Side-chain recognition at a strand edge of a NUDIX protein

A leucine with an accessible backbone marked the binding site on the target, a NUDIX domain-containing protein from Micromonosporaceae. It lay on a strand edge, flanked by loops and a helix. The starting design was a 78-residue minibinder.

Target sequence: MSGRADFRIAGVILVDVAGRLLLQLRDGNTRVDPHRWCLPGGHVEDGEDFLAAAHRELFEETGLEVEALDLFTRELLPSARFPGAVGEFAIFYAATGATDDDVVCGEGAAMRFVDPGTVAGLEFGAAYAVIVPRFLASKEYEALLSA

Starting binder sequence: MTFEYEGKTIEVVKVTKHEWVLPWKDPEIDPDLYIGIIVFIDDGKVEYPAPPLIKEEFAKGVVEKFIENFPEVLFLNQ

In silico complex, binder last:
Amino acid sequence: MSGRADFRIAGVILVDVAGRLLLQLRDGNTRVDPHRWCLPGGHVEDGEDFLAAAHRELFEETGLEVEALDLFTRELLPSARFPGAVGEFAIFYAATGATDDDVVCGEGAAMRFVDPGTVAGLEFGAAYAVIVPRFLASKEYEALLSA
Amino acid sequence: MTFEYEGKTIEVVKVTKHEWVLPWKDPEIDPDLYIGIIVFIDDGKVEYPAPPLIKEEFAKGVVEKFIENFPEVLFLNQ
């Protein structure tokens, strides 16, 4: 199974004390999902696993670090950017005490904590259109709110 | 929104007015992994990239069943 993906993406859902999700608005520099919302994340590099990539990409793109990330879901989707190619996504999550003021936006047009009540009005890239609503309905999210 | 095809419950997720994702879990392939088909619909024309773990005929069946259960998707973006 895992050897059948042409590229691998690690993504991170950070949840703040108010239950908001850290989301990234992509700029126009990509052919896939320009100007769409996604998660902080990126390609898994040679010699790196998904978890390590998740921590690295979170720091590179936001300046944030967390002590631990837990796996939420894995997805295998065809690529719109590279016809015939398949991407594997592994999405992790954690709570954070960070706020918008702590975020150093390294990529994209914006990076900010978004209220779950407004998520339905956002246009996401294909993977994130599946993953983000599923996370908001998950036991994982409820557990973070209860803690 | 879901539909059944060959024993699998397939989700329907609208991404844009022209783009849908149809994810499902297939325990015979990998019990912990969602597999998805991306479907593009424009002016009643339906296109989809074939996923690599699924025979083309199965993917075609999934997409045909999707349209059969939700025929309005052919016209929502017109």

All structures and outcomes here were computed, and none was checked by experiment.

That leucine, the target's Leu76, and the nearby Arg74 formed backbone hydrogen bonds with a binder strand carrying Tyr34 and Gly36. Other binder strands covered the target's helical Ala126, Ala129 and Val130. Substitutions always refer to the binder, and each variant was made from and compared with the best design so far, initially the starting one.

1. V15M+E19V+I29L changed two strand residues and a loop residue. Val15 had rested against the target's Ala126 and Ala129, Glu19 had formed a salt bridge with its Arg36, and Ile29 had no regular partner. Predicted binding was greatly reduced, and the binder could not be placed reliably. Valine cannot pair with arginine, and methionine may have crowded the helix, but the effects were not separable.

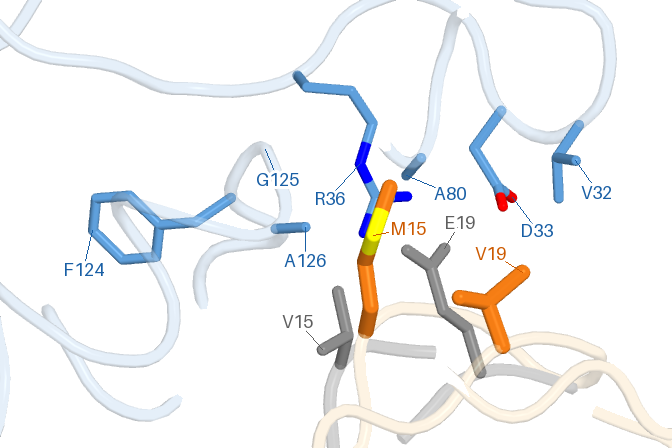
V15M and E19V near target Arg36 and Ala126, with old side chains gray, new ones orange and target residues blue. These views use one predicted model apiece and draw its polar contacts as dashes; the description keeps to bonds found in a majority of the models.

2. K25R+I29D+D30P replaced Lys25 and Ile29, both without lasting target contacts, and the loop residue Asp30, which had paired with the target's Arg74. The combination was predicted to be severely damaging. None of the new residues engaged the target, and although binder Ile35 gained contact with Leu76, binder Pro49 left Pro78. Losing the salt bridge and stiffening the loop were plausible causes.

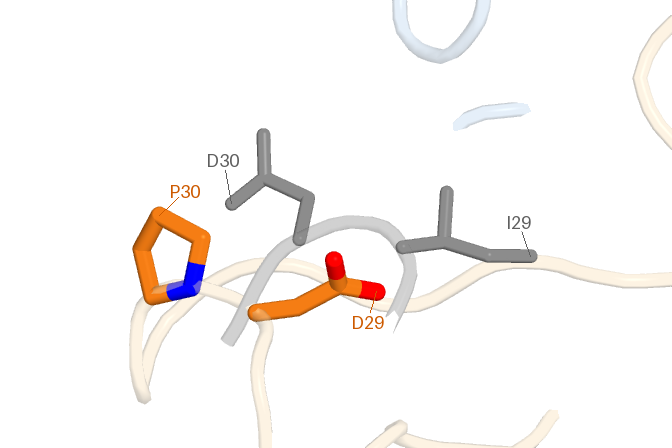
D30P and I29D, with the old binder superimposed on the new pose and no target residue near enough to draw.

3. I29A+I35L shortened the unengaged Ile29 and altered strand residue Ile35, which had grazed the target's Leu76. Predicted binding fell sharply. Ala29 reached the target's Met1 and Leu35 settled against Leu76, while binder Leu33 lost Glu75 and binder Pro49 lost Pro78. The local gains may have come with a poorer fit elsewhere.

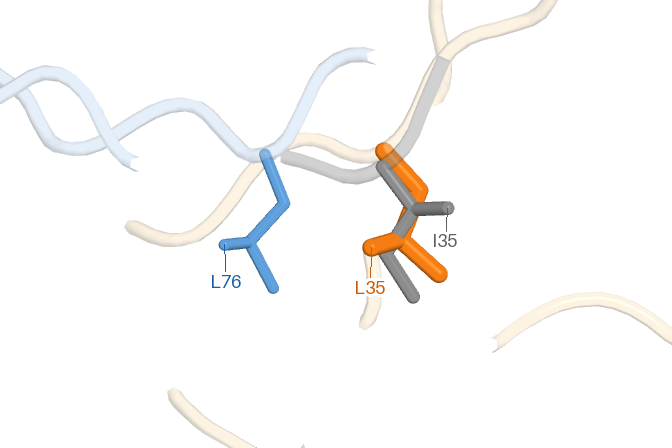
I35L beside target Leu76.

4. E19D+I38S shortened both the partner of the target's Arg36 and the strand isoleucine lying against its Pro78. Predicted binding was much reduced, with no dependable arrangement of the complex. Aspartate keeps the charge but has less reach, and serine offers a proline ring little nonpolar surface. Either could have mattered.

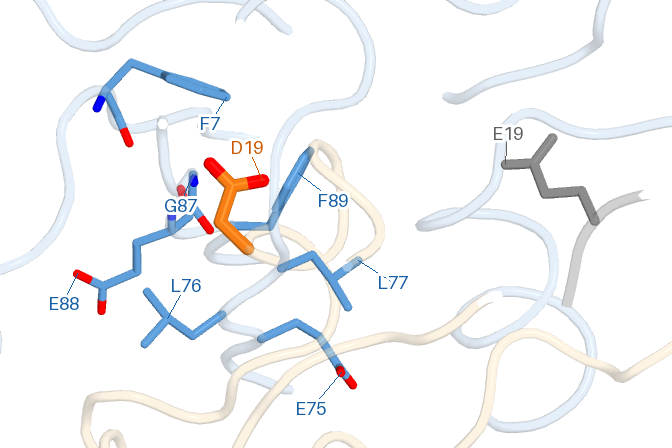
E19D superimposed on the earlier design's pose, with target residues including Glu75, Leu76 and Leu77.

5. L33E+P51I involved two loop residues: Leu33, which had lain across the target's Arg74, Glu75 and Leu76, and Pro51, which had only brushed Pro78. The pair was predicted to be highly damaging and left the binder's position uncertain. A new negative charge beside the target's Glu75 may have been unfavorable, as may the loss of proline's constraint on the loop.

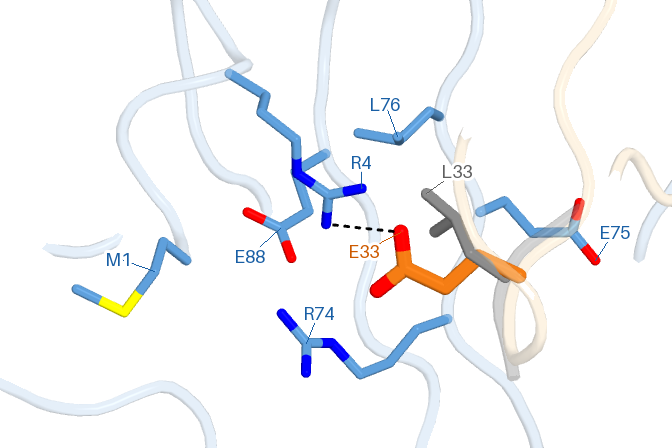
L33E among target Arg74, Glu75, Leu76 and Glu88.

6. D30R reversed the charge of the residue paired with the target's Arg74. Predicted binding was reduced. Arg30 hydrogen-bonded to the backbone of the target's Gly3 but sat close to the like-charged Arg74. Binder Asp32 took over the salt bridge, and binder Leu33 lost Glu75. Repulsion probably outweighed the new bonds.

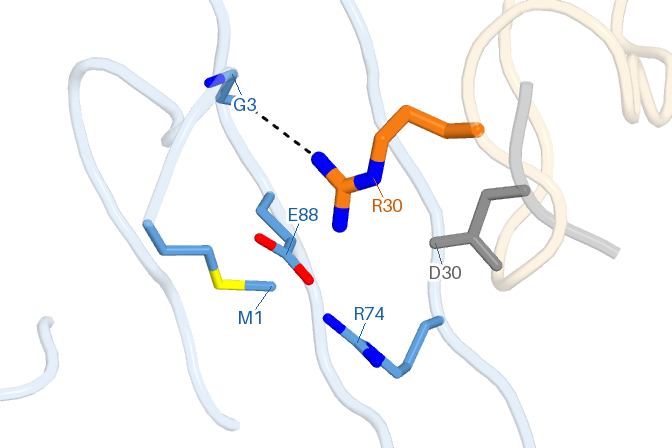
D30R near target Gly3 and Arg74.

7. In L33Y+Y34N+L53T, the outgoing Leu33 had covered the target's Arg74 to Leu76, and Leu53 had touched Arg4 and Leu76. Tyr34, besides its backbone bonds, had leaned on the target's Glu75 and Arg134. A large reduction in binding was predicted. Tyr33 added a hydrogen bond to the target's Glu88 and Asn34 one to Glu75, but Asn34 lost Arg134 and the backbone bond to Arg74, and Thr53 missed Leu76. Binder Asp30, Pro49 and Pro52 also lost their earlier partners. The new polar contacts apparently could not replace the strand pairing and nonpolar cover.

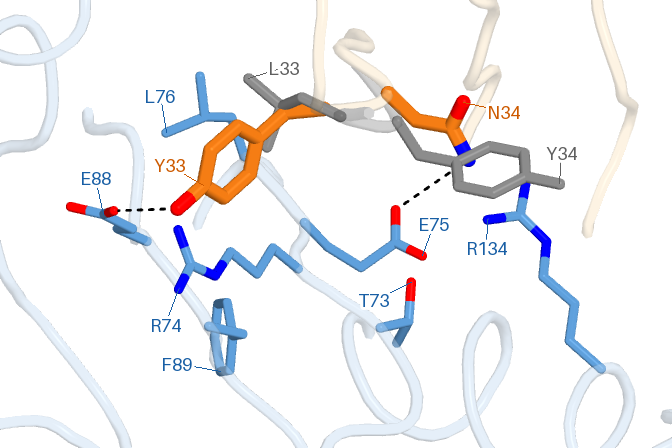
L33Y and Y34N with target Arg74, Glu75, Leu76, Glu88 and Arg134.

8. D30V+I38K removed the acid facing the target's Arg74 and put a charge where Ile38 had met its Pro78. Predicted binding was strongly reduced, and no trustworthy placement emerged. The variant probably paid for a missing salt bridge, for a lysine in nonpolar surroundings, or for both.

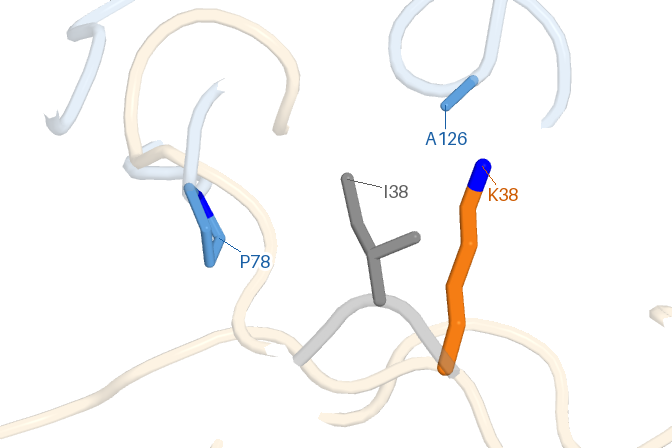
I38K superimposed on the earlier design's pose, near target Pro78 and Ala126.

9. I38M+D42E altered the same Pro78-facing isoleucine and lengthened Asp42, a strand residue with no persistent target contact. Predicted binding was improved, and the variant became the best design so far. Met38 touched the target's Ala80 as well as Pro78, and binder Pro51 gained Leu76. Since Glu42 remained unengaged, the flexible, nonpolar methionine was the likelier contributor, although it was not tested alone.

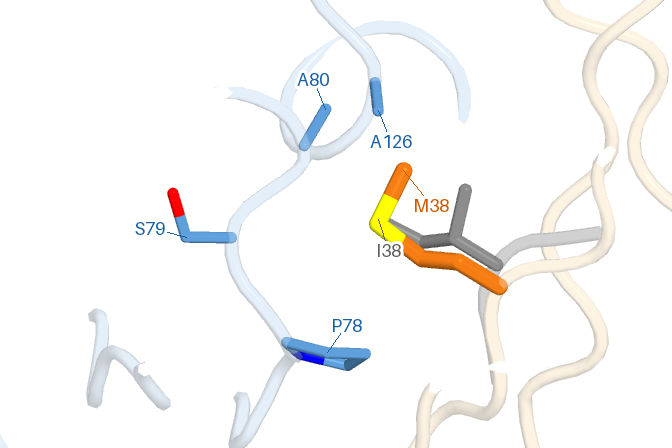
I38M with target Pro78, Ala80 and Ala126.

10. P51E replaced a proline that now nestled among the target's Leu76, Pro78 and Val86. This single substitution was predicted to be very damaging. Glu51 only skimmed the target's Pro78, Ala85 and Val86, while the binder's Asp30 lost Arg74 and its Leu33 lost Glu75. A compact ring seemed to suit this hydrophobic patch far better than a carboxylate.

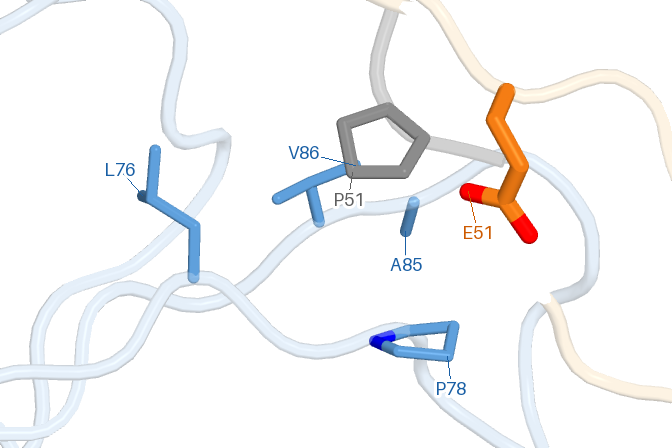
P51E beside target Leu76, Pro78, Ala85 and Val86.

11. E19N+P51E+L53M combined that substitution with changes to Glu19, the partner of the target's Arg36, and Leu53, which had touched its Arg4 and Leu76. Predicted binding dropped steeply, and the modelled complex was unreliable. P51E alone had already been costly, so little could be inferred about the other two.

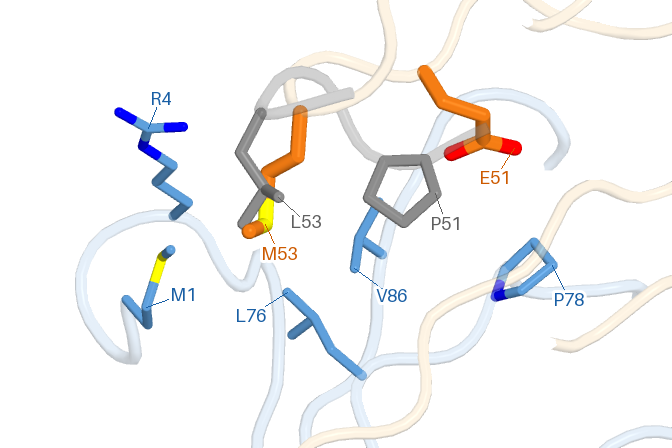
L53M and P51E near target Arg4, Leu76, Pro78 and Val86.

12. P23I+L33M+F40D changed three nonpolar contacts: Pro23 with the target's Val130, Leu33 with Arg74 to Leu76, and Phe40 with Ala80. The set was predicted to be heavily damaging. Met33 kept the leucine's partners and added the target's Glu88, but Ile23 made only glancing contacts and Asp40 disengaged. Binder Asp30 lost its salt bridge and Pro51 slipped off Leu76 and Pro78. New contacts from binder Ile29 and Ile35 apparently did not offset these losses.

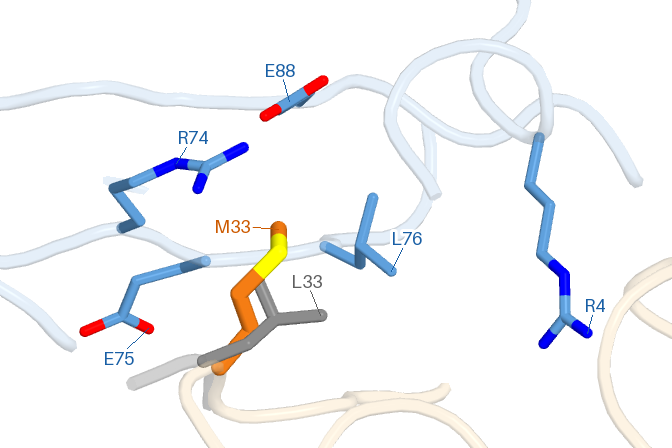
L33M with target Arg74, Glu75, Leu76 and Glu88.

13. P49D put an acid in place of a strand proline resting on the target's Pro78. The substitution was predicted to be advantageous and was carried forward with I38M+D42E. Asp49 retained Pro78 and hydrogen-bonded to the backbone of the target's Gly84, although binder Met38 lost Ala80. A short carboxylate can accept a bond from an exposed loop amide, which probably explained the gain.

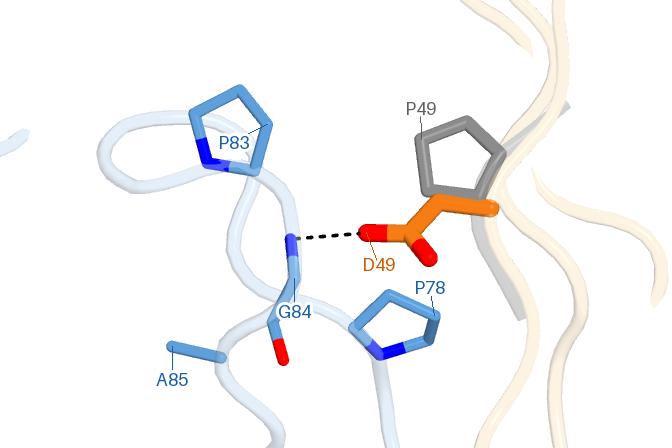
P49D near target Pro78, Pro83 and Gly84.

14. Y34H exchanged the ring that lay against the target's Glu75 and Arg134, on a residue backbone-bonded to Arg74 and Leu76. Predicted binding was essentially unchanged, and tyrosine was retained. His34 preserved all these contacts, suggesting that a flat ring and the backbone pairing mattered more than the hydroxyl.

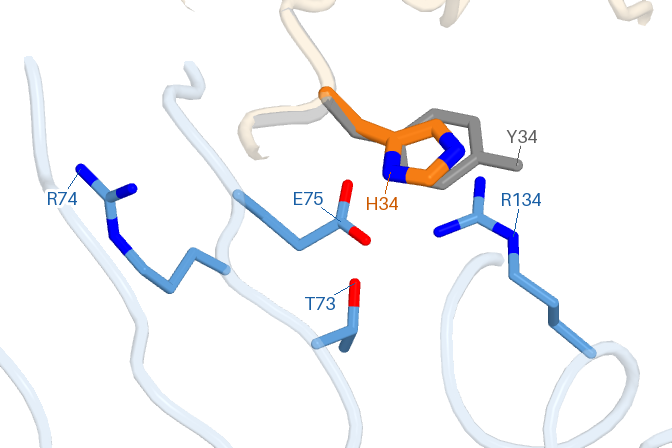
Y34H with target Arg74, Glu75 and Arg134.

15. Y34F+P51S removed that hydroxyl and replaced the proline touching the target's Leu76, Pro78 and Val86. The pair was predicted to be damaging. Phe34 kept the tyrosine's contacts, whereas Ser51 traded its nonpolar contacts for a hydrogen bond to the Leu76 backbone. Binder Pro52 gained Arg4 and Leu76, but Gly36 lost its bond to Leu76, and Asp30 lost a salt bridge it had acquired with the target's Arg4. Serine was the likelier cause, though it was not isolated.

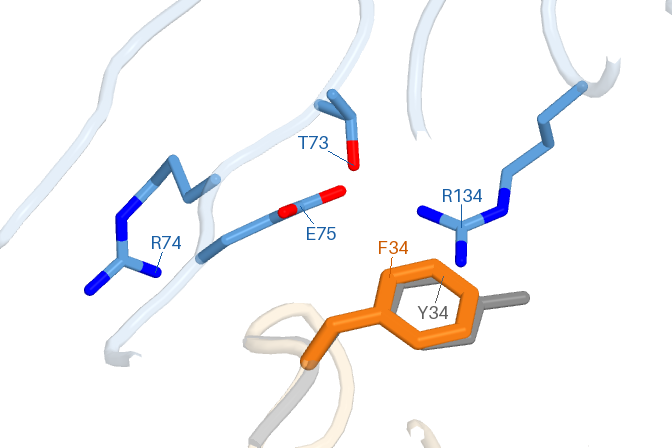
Y34F with target Arg74, Glu75 and Arg134.

16. P51M placed a long nonpolar side chain in the proline's niche among the target's Leu76, Pro78 and Val86. Predicted binding was greatly reduced. Met51 kept Leu76 and Val86 but not Pro78. The binder's Gly36 lost its backbone bond, Asp30 lost Arg4, and Leu53 exchanged Leu76 for Met1. Hydrophobicity alone seemed insufficient, and proline's shape and rigidity probably helped keep the paired strands together.

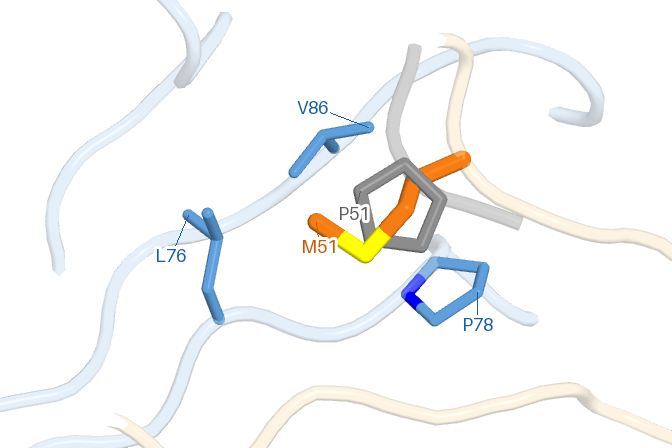
P51M beside target Leu76, Pro78 and Val86.

17. D30E+M38L+P52H changed Asp30, paired with the target's Arg4 and Arg74; Met38, then touching Pro78 and Ala126; and the loop residue Pro52, lying against Val86. Predicted binding was improved, and all three were kept. Glu30 maintained both salt bridges, Leu38 contacted Pro78 and Ala80, and His52 retained Val86 while hydrogen-bonding to the target's Asp6. Binder Leu33 lost Leu76. The added bond and the leucine's fit may both have helped, but their shares were unknown.

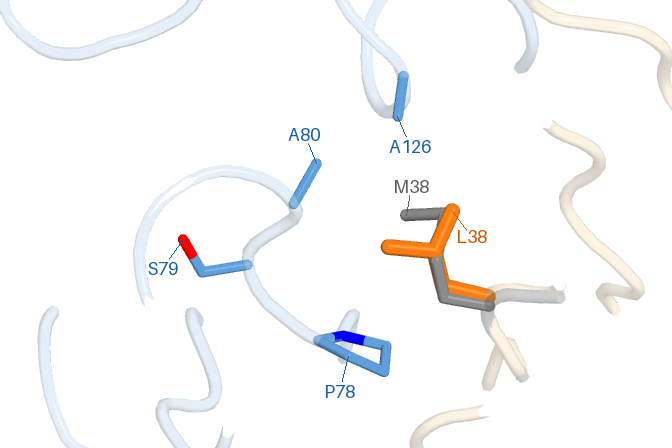
M38L with target Pro78, Ala80 and Ala126.

18. K14L+E19G+A50G replaced the unengaged strand residue Lys14, the Glu19 paired with the target's Arg36, and the loop residue Ala50, in faint contact with Pro78 and Val86. Predicted binding was reduced. Leu14 and Gly19 had no stable partners, Gly50 remained marginal, and binder Val21 lost Ala126. The missing salt bridge was a likely cause, perhaps compounded by the glycines' flexibility.

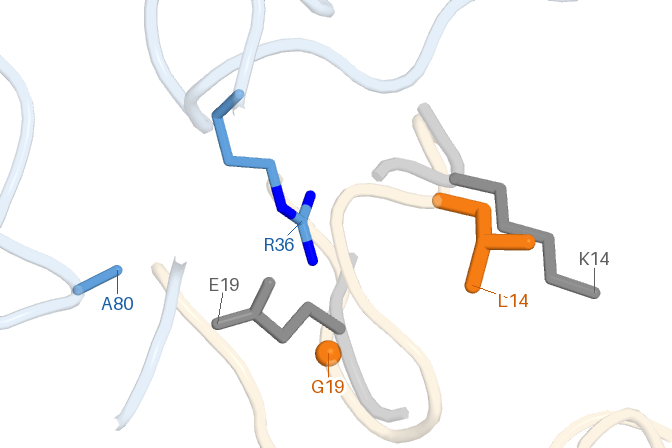
E19G and K14L, with target Arg36 and Ala80.

Variant 17 was the best overall. It carried D30E+I38L+D42E+P49D+P52H relative to the start, and its predicted binding was greatly improved, with a confidently modelled interface.

Final binder sequence: MTFEYEGKTIEVVKVTKHEWVLPWKDPEIEPDLYIGILVFIEDGKVEYDAPHLIKEEFAKGVVEKFIENFPEVLFLNQ

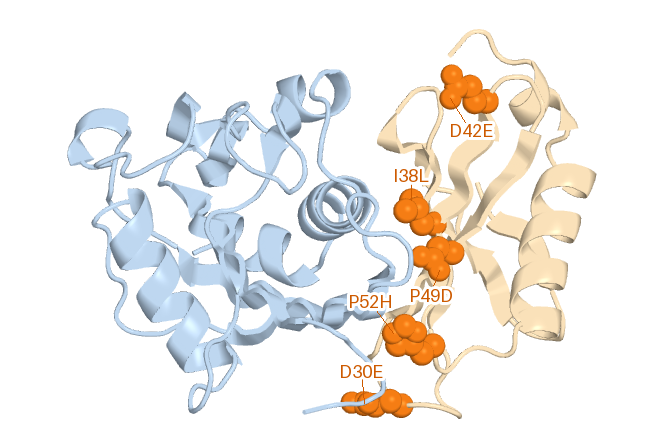
The final complex, with the target pale blue, the binder pale orange and side chains differing from the start shown as orange spheres.

The predictions favored a binder paired with the target's Arg74 and Leu76 through the backbone of positions 34 and 36, with tyrosine or histidine at 34. Nonpolar side chains surrounded this pairing: Leu33 and Leu53 alongside it, leucine or methionine at 38 against the target's Pro78, and Pro51 among Leu76, Pro78 and Val86. Binder Val13, Val15 and Val21 covered the helix, though none was varied alone.

Around this core, the predictions favored an acid at binder position 30 for the target's Arg4 and Arg74, and aspartate at 49 for its Gly84 backbone. Binder Glu19 paired with Arg36, Glu11 with Arg134 and His52 with Asp6, although their individual contributions were not isolated.

The clearest changes to avoid were a positive charge at 30 and replacement of Pro51. Serine or lysine at 38 and any replacement of Glu19 were also disfavored, but only in combination with other substitutions. New contacts tended to help predicted binding only when the strand pairing and the salt bridges survived.